Nanobody designs against a protein kinase domain-containing protein

The target is a protein kinase domain-containing protein from Euteleostomi.

Target sequence, possibly a single domain: MPFGCISVRNEKTYNCFSDITDKYEIGQLLCAKEFCEICLAREMQTDRVYVCKKFLKKDGRKVRRAAKNEIMILKMVNHPNILQLIDTFETKKEFYIIQELATGRRCI

Starting nanobody, numbered sequentially along the chain: QVQLQESGGGLVQPGGSLRLSCAASGDISSFYAMGWYRQSPGKQRELVATILRDGGIIHVYSVKGRFTISRENAKNAWYLQMNSLKPEDTGVYYCHASGRGGRDSWGQGTQVTVSS

Computed backbone of the complex, before any changes:
Amino acid sequence: MPFGCISVRNEKTYNCFSDITDKYEIGQLLCAKEFCEICLAREMQTDRVYVCKKFLKKDGRKVRRAAKNEIMILKMVNHPNILQLIDTFETKKEFYIIQELATGRRCI
Amino acid sequence: QVQLQESGGGLVQPGGSLRLSCAASGDISSFYAMGWYRQSPGKQRELVATILRDGGIIHVYSVKGRFTISRENAKNAWYLQMNSLKPEDTGVYYCHASGRGGRDSWGQGTQVTVSS
Repeated sequence: MPFGCISVRNEKTYNCFSDITDKYEIGQLLCAKEFCEICLAREMQTDRVYVCKKFLKKDGRKVRRAAKNEIMILKMVNHPNILQLIDTFETKKEFYIIQELATGRRCI
Repeated sequence: QVQLQESGGGLVQPGGSLRLSCAASGDISSFYAMGWYRQSPGKQRELVATILRDGGIIHVYSVKGRFTISRENAKNAWYLQMNSLKPEDTGVYYCHASGRGGRDSWGQGTQVTVSS
């Protein structure tokens, strides 16, 4: 099984075999962080806009671990001060985390 | 195709203020994010601030408390109010819009210089 098919009991469907571009249009890069790039993602069916974090697997073990750990934590947490996990994708080369804007204003 | 035109750049002393304006011509109905990027000499272009169609605002930490992005839908325009300007803010400021279907637009840029 290639990387990217994770089945978890308590929530959102993982898109193991779907390209993120089947559901989201990835927008302009907002910034680059130590482990990921942050950009906008527009959900095509609803026109809602989210923040997308993209992790490149080729950037190393620390990056891959950071992505997997963040996904695990976000699935376990439901807190008003924590940006809600909307969706995740894993391809052969990348992890993607789609998160909600928790407020009307966000600093990055 | 939508064209974006910046205005309001110039030379200002440290601590001063400038207001940048971006005017869009054409059909902007596809835009879902409208914002500002800057490029300082010898550096890559970076986000300054963007405002979403639903009103959400994203900005970088380096401008927190100093810059305010806003929009005026009736005029197809958005603005960057820049206060407490620092020499580090010097660069070319580009307005940008993200549109559905990858229909992004960039302005030609306006120079902002913060110097004594």

All structures here are computed, and each outcome comes from comparing predicted interfaces rather than from measurement.

Design 1 makes Leu52→Phe in CDR2 and Ser98→Pro in CDR3. It is predicted to bind far more weakly than the starting nanobody, which remains the reference. Leu52 rests against target Leu40, Val49 and Leu101, while Ser98 only grazes target Gln28. The variant cannot be placed reliably, so crowding by the ring and backbone strain from proline are only possibilities.

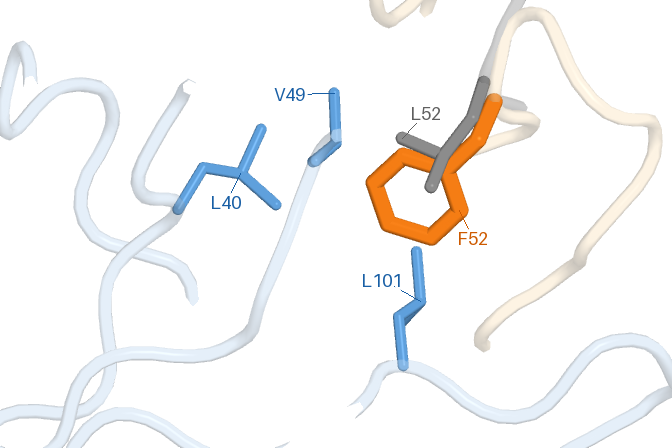
Leu52→Phe beside target Leu40, Val49 and Leu101, with the old side chain gray, the new one orange and target residues blue. Each close-up shows one of several predicted models, with close polar atoms joined by dashes; some don't hold up in repeat predictions, and the text doesn't count them.

Design 2 pairs Gly56→Ile with Ile57→Thr in CDR2, and predicted affinity is about unchanged. Ile56 reaches target Thr103, while position 57 loses its packing against target Arg105, as does His59 against target Cys107. Thr57 keeps the backbone hydrogen bonds to target Gly104 and Arg106, which may matter more than a hydrophobic side chain.

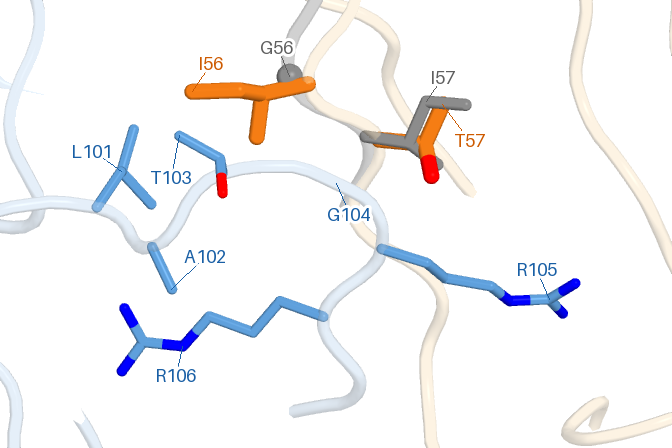
Gly56→Ile and Ile57→Thr along target Leu101 to Arg106.

Design 3 combines Tyr32→Trp in CDR1, Gly56→Ala in CDR2, and Ser98→Asn and Gly102→Arg in CDR3. The set is predicted to improve binding. The larger Trp32 ring keeps target Arg42 and Val49 and also covers Gly27 and Leu40. Asn98 lies against target Gly27 and hydrogen-bonds to the Gln28 backbone. Arg102 adds packing to an existing backbone bond with target Glu25, while Ala56 stays marginal. No substitution can be credited alone, and all four enter the reference.

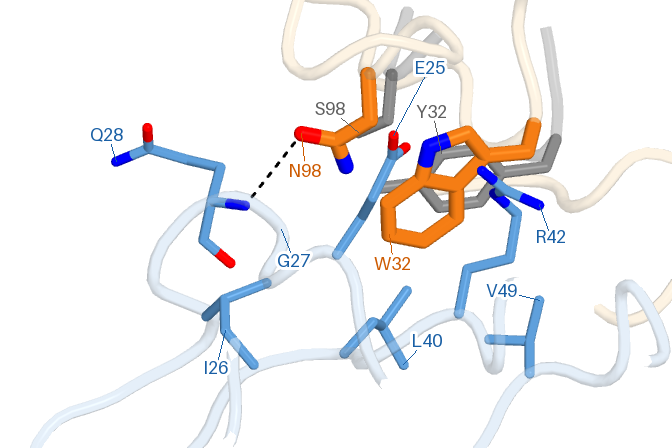
Tyr32→Trp and Ser98→Asn with target Gly27, Gln28, Leu40, Arg42 and Val49.

With Ile57→Thr and Ile58→Thr in design 4, predicted affinity falls sharply. Thr57 loses the backbone bond to target Gly104 and the contact with Arg105. The smaller, polar Thr58 keeps target Ile108 but trades Leu40 for Arg106, possibly leaving hydrophobic surface poorly covered. Asn98 also slips off target Gly27.

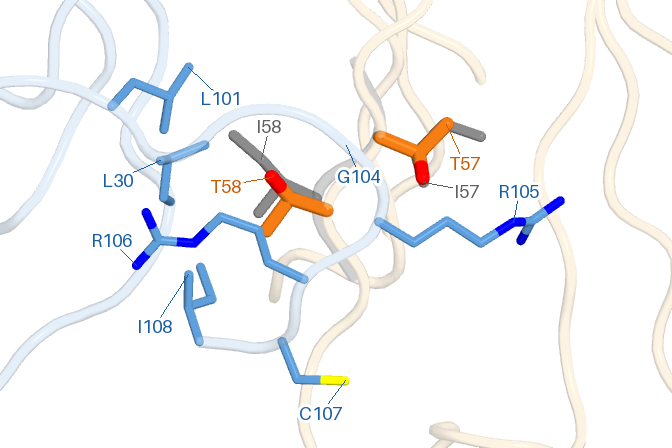
Ile57→Thr and Ile58→Thr beside target Gly104 to Ile108.

Design 5 repeats Ile57→Thr and Ile58→Thr and adds Ala33→Leu in CDR1. It is predicted to bind more tightly and becomes the reference. Leu33 presses against target Leu40, which alanine scarcely reaches. Thr58 hydrogen-bonds to target Arg106, Thr57 retains its backbone pairing, and Trp32 gains target Ala41. Only Leu33 separates this design from the previous one, so it accounts for the reversal, probably by replacing the cover that Ile58 gave target Leu40.

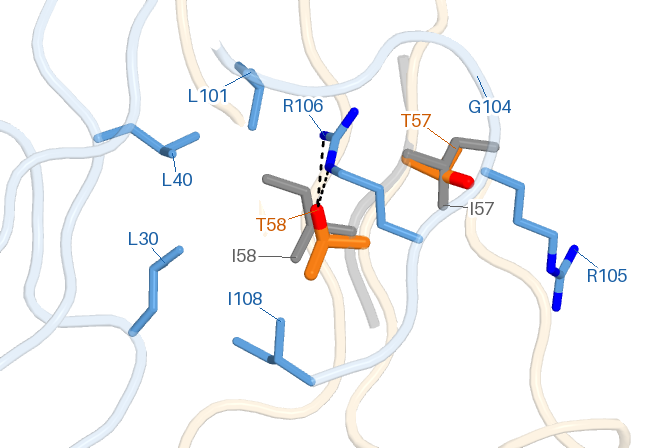
Ile57→Thr and Ile58→Thr with target Leu40, Gly104, Arg106 and Ile108.

Design 6 carries Thr57→His in CDR2 with Asn98→Tyr, Arg100→Ser and Asp104→Ser in CDR3. Predicted binding is much weaker. His57 loses the backbone bonds to target Gly104 and Arg106. Ser100 hydrogen-bonds to target Arg42 but gives up the salt bridge to Asp47, and Ser104 remains peripheral. Tyr98 bonds to the backbone of target Ile26 instead of Gln28, while Trp32 and framework Tyr37 lose packing, suggesting that the ring displaces its neighbours.

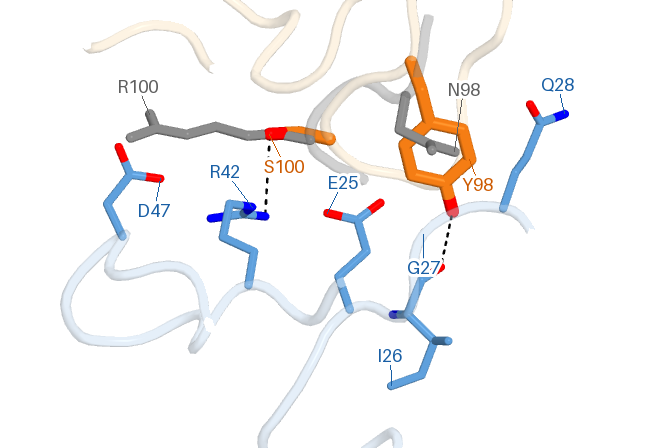
Asn98→Tyr and Arg100→Ser with target Ile26, Gln28, Arg42 and Asp47.

In design 7, the CDR3 substitutions Asn98→Lys, Gly99→Arg and Arg100→Ala are predicted to impair binding severely. Lys98 forms a salt bridge with target Glu25 but abandons Gly27 and Gln28. Arg99 hardly engages, Ala100 cannot pair with target Asp47, and Leu33 leaves target Leu40. The new charge pair apparently cannot offset these losses.

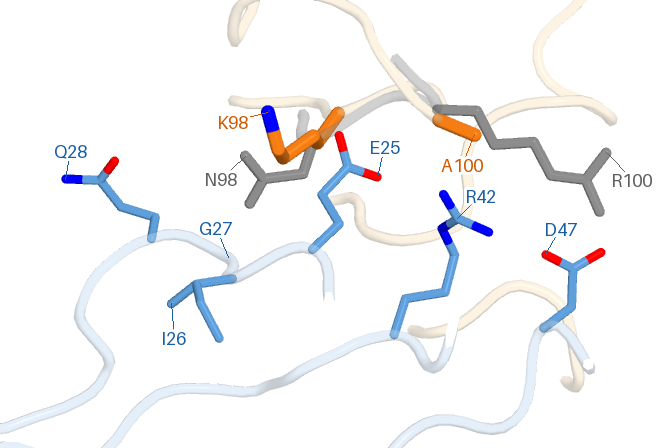
Asn98→Lys and Arg100→Ala with target Glu25, Gln28, Arg42 and Asp47.

Design 8 introduces Leu33→Phe, Ala56→Tyr, Thr58→Lys and Arg102→Asp across the three CDRs, and predicted affinity drops steeply. No dependable binding mode emerges, so the new contacts are unknown. From the reference, one would expect Phe33 to crowd target Leu40, Lys58 to repel target Arg106, and Asp102 to repel target Glu25.

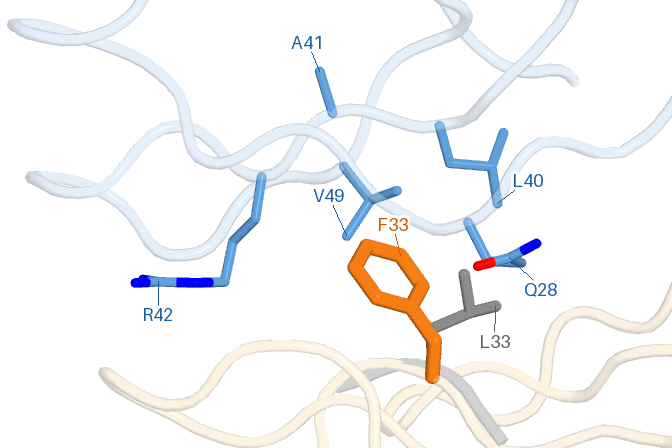
Leu33→Phe laid onto the reference pose, near target Gln28, Leu40 and Val49.

Design 9 alters CDR2 with Thr50→Asn, Leu52→Ile and Thr58→Pro, which together are predicted to be harmful. Position 50 still skims target Leu30, and Ile52 still meets target Val49. Pro58 loses target Arg106 and Ile108, and neighbouring Thr57 and His59 lose backbone bonds to the same strand. Proline restricts the main chain and lacks an amide hydrogen, so it plausibly disrupts the pairing.

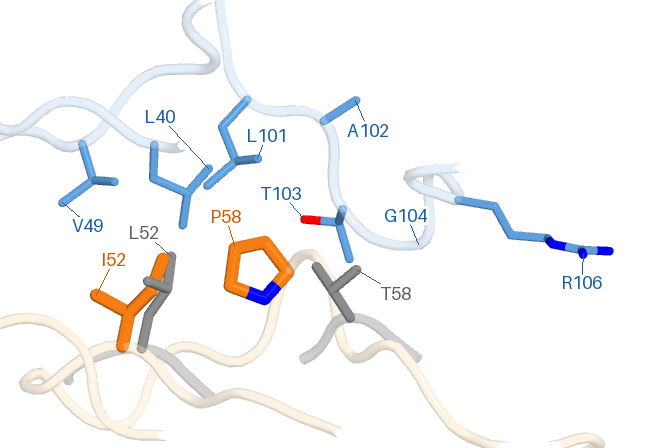
Leu52→Ile and Thr58→Pro with target Val49, Leu101, Gly104 and Arg106.

Design 10 restores two starting residues through Thr58→Ile and Arg102→Gly. It is predicted to bind much more weakly. Ile58 regains target Leu40 but has no hydroxyl to bond with Arg106. Gly102 keeps the backbone bond to target Glu25, yet loses arginine's packing there and its bond to the target Thr21 backbone. With Leu33 present, extra cover on target Leu40 seems a poor exchange for these contacts.

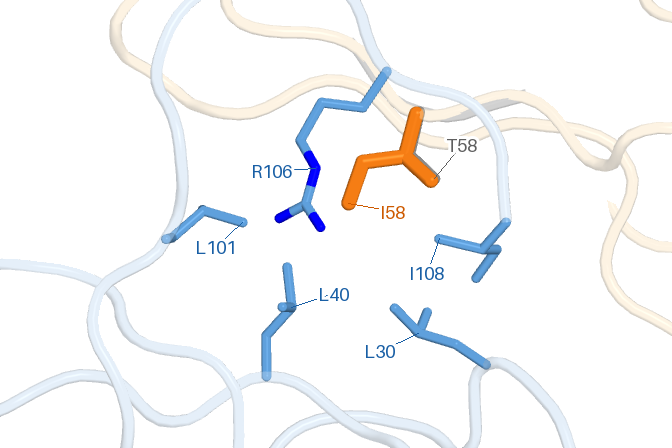
Thr58→Ile among target Leu40, Arg106 and Ile108.

Design 11 makes Trp32→Met, Arg53→Glu and Asp104→Glu, one in each CDR. Predicted binding is far weaker, and the variant's placement is too uncertain to assign contacts. Methionine probably cannot match the broad Trp32 ring over target Ile26, Gly27, Leu40, Ala41, Arg42 and Val49. Glu53 would also bring a negative charge near target Asp47.

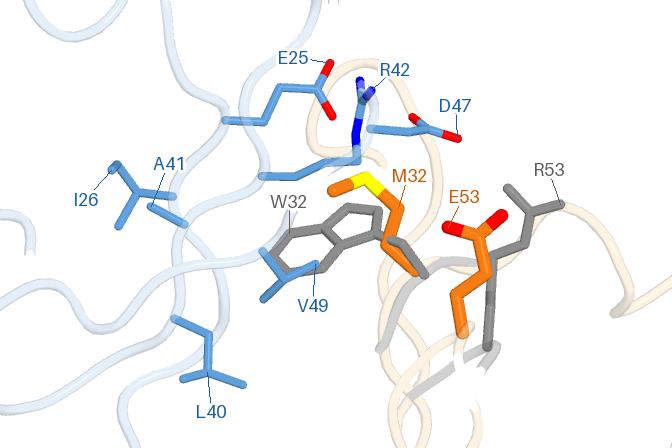
Trp32→Met and Arg53→Glu laid onto the reference pose, with target Leu40, Arg42, Asp47 and Val49.

Ala56→Gln and His59→Tyr, the CDR2 substitutions of design 12, are predicted to be harmless but bring no gain, so the reference stands. Gln56 hydrogen-bonds to target Gly104 and Arg106. Tyr59 leans on target Arg105 and preserves the backbone bonds to Arg106 and Ile108. The contacts do not explain why these additions count for so little.

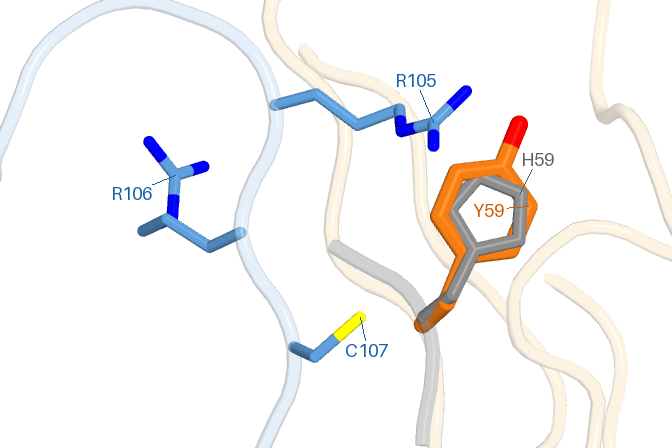
His59→Tyr beside target Arg105, Arg106 and Cys107.

Design 13 joins Met34→Thr in CDR1 with Asp104→Val in CDR3. Predicted affinity rises, and both pass into the reference. Asp104 only brushes target Gln28, and neither new residue touches the target consistently. Arg102 gains a hydrogen bond to the target Tyr24 backbone. An indirect effect on loop shape is possible, but the contacts do not establish the cause.

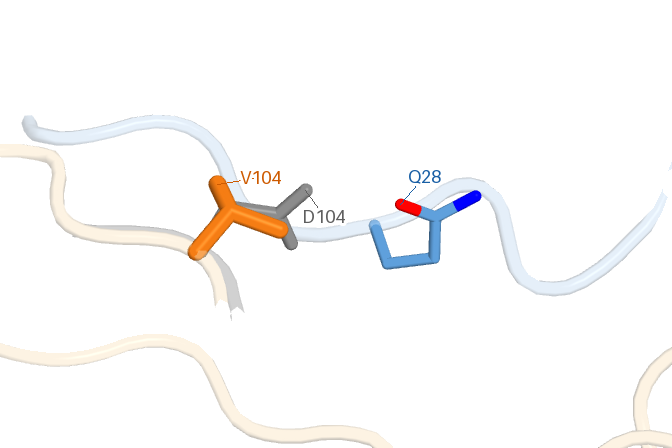
Asp104→Val with target Gln28.

In design 14, Thr57→Val and Asn98→Gln are predicted to be very harmful. Valine resembles threonine in shape but lacks its hydroxyl, and Val57 keeps only the backbone pairing with target Arg106. The longer Gln98 bonds to the backbones of target Ile26 and Gln28 but no longer lies against Gly27. Arg102 also loses target Thr21 and Tyr24, suggesting that these small changes shift the wider fit.

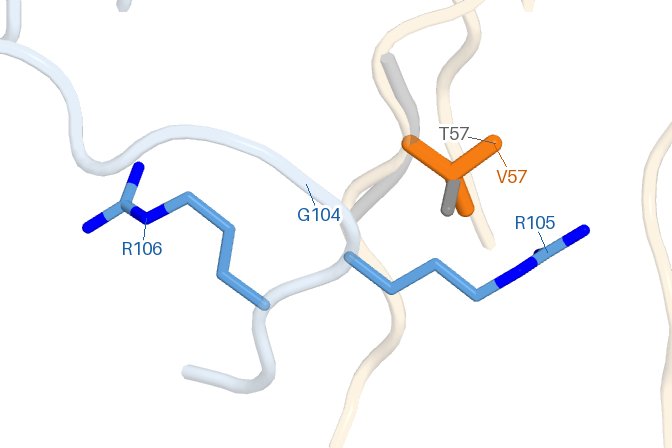
Thr57→Val beside target Gly104, Arg105 and Arg106.

Design 15 adds negative charge through Thr57→Asp and Arg100→Asp, and predicted affinity falls. Asp100 turns a like-charge approach to target Arg42 into a salt bridge, but forfeits target Asp47 and sits near acidic Glu25. Asp57 loses its backbone bonds despite the nearby target arginines, and Thr58 and framework Tyr61 lose bonds to that strand too. Charge matching appears unable to replace this pairing.

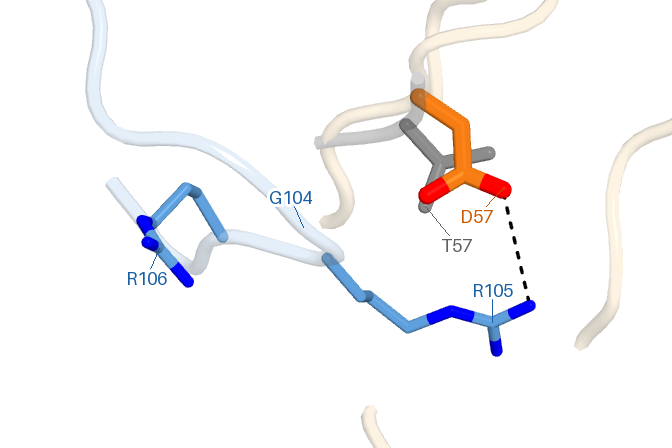
Thr57→Asp beside target Gly104, Arg105 and Arg106.

Design 16 makes His59→Leu and Arg100→Gln. Predicted binding is about the same, and the reference is kept. Leu59 maintains the backbone bonds to target Arg106 and Ile108. Gln100 still rests on target Arg42, without the Asp47 salt bridge. Relief of repulsion from target Arg42 may balance that loss.

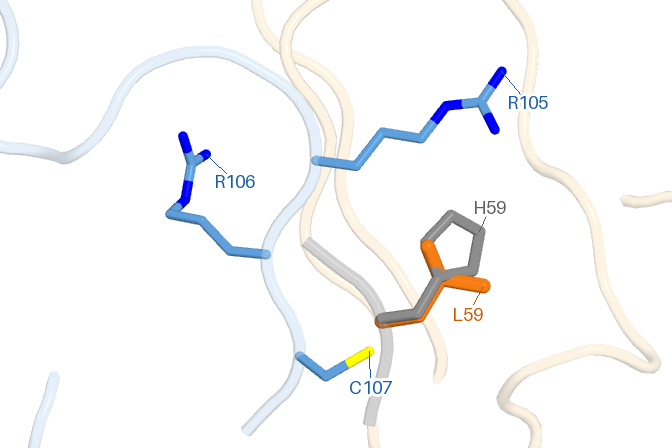
His59→Leu beside target Arg105, Arg106 and Cys107.

Design 17 combines Ala56→Ile, Thr58→Ile, Asn98→Glu and Arg102→Gly, and is predicted to bind far more weakly. Ile56 and Ile58 reach target Leu101 and Leu40 respectively, but position 58 releases target Arg106 and Ile108. Glu98 holds target Gly27 and Gln28, while framework Tyr37 and Trp106 lose that glutamine. Gly102 makes none of arginine's hydrogen bonds. The losses at both loops probably outweigh the added hydrophobic contact.

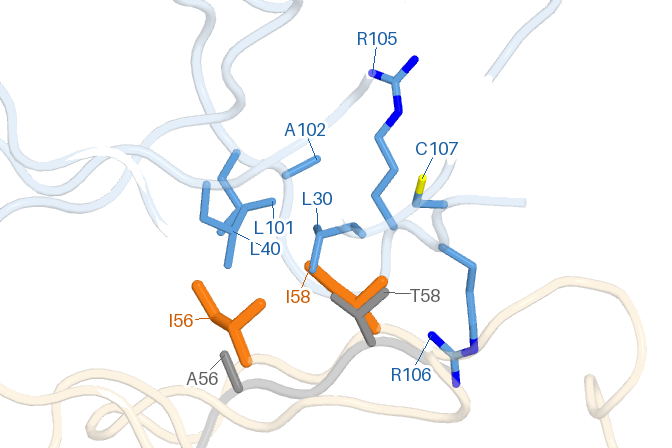
Ala56→Ile and Thr58→Ile with target Leu40, Leu101 and Arg106.

The best overall is design 13, which is predicted to bind far more tightly than the start and has a confidently modelled interface. It carries Tyr32→Trp, Ala33→Leu, Met34→Thr, Gly56→Ala, Ile57→Thr, Ile58→Thr, Ser98→Asn, Gly102→Arg and Asp104→Val.

Final sequence: QVQLQESGGGLVQPGGSLRLSCAASGDISSFWLTGWYRQSPGKQRELVATILRDGATTHVYSVKGRFTISRENAKNAWYLQMNSLKPEDTGVYYCHANGRGRRVSWGQGTQVTVSS

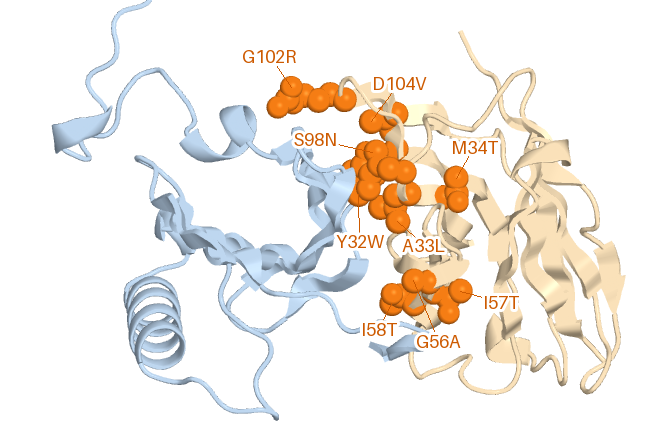
The final complex, with the target pale blue, the nanobody pale orange and side chains that differ from the start as orange spheres.

The predictions favor a binder that covers the hydrophobic surface around target Leu40 and Val49, using a broad aromatic ring at 32 and leucines at 33 and 52. Leu33 has the clearest individual support. They also favor backbone pairing of binder positions 57, 59 and 61 with target Gly104 to Ile108. Threonines suit 57 and 58 when Leu33 is present, while 56 and 59 tolerate varied side chains.

Along target Thr21 to Gln28, the favored residues are a short amide at 98 and an arginine at 102, both bonding to the target backbone, with Tyr37, His96 and Trp106 around target Gln28. Arginine or glutamine serves at 100, each long enough to lie against target Arg42. Thr34 and Val104 are favored as a pair without steady target contact.

The predictions disfavor designs that break the backbone pairing, as seen with proline at 58 or histidine, aspartate or valine at 57. They also disfavor those with a larger residue at 98 or without Trp32 or Arg102, although each of these warnings rests on substitutions made in combination.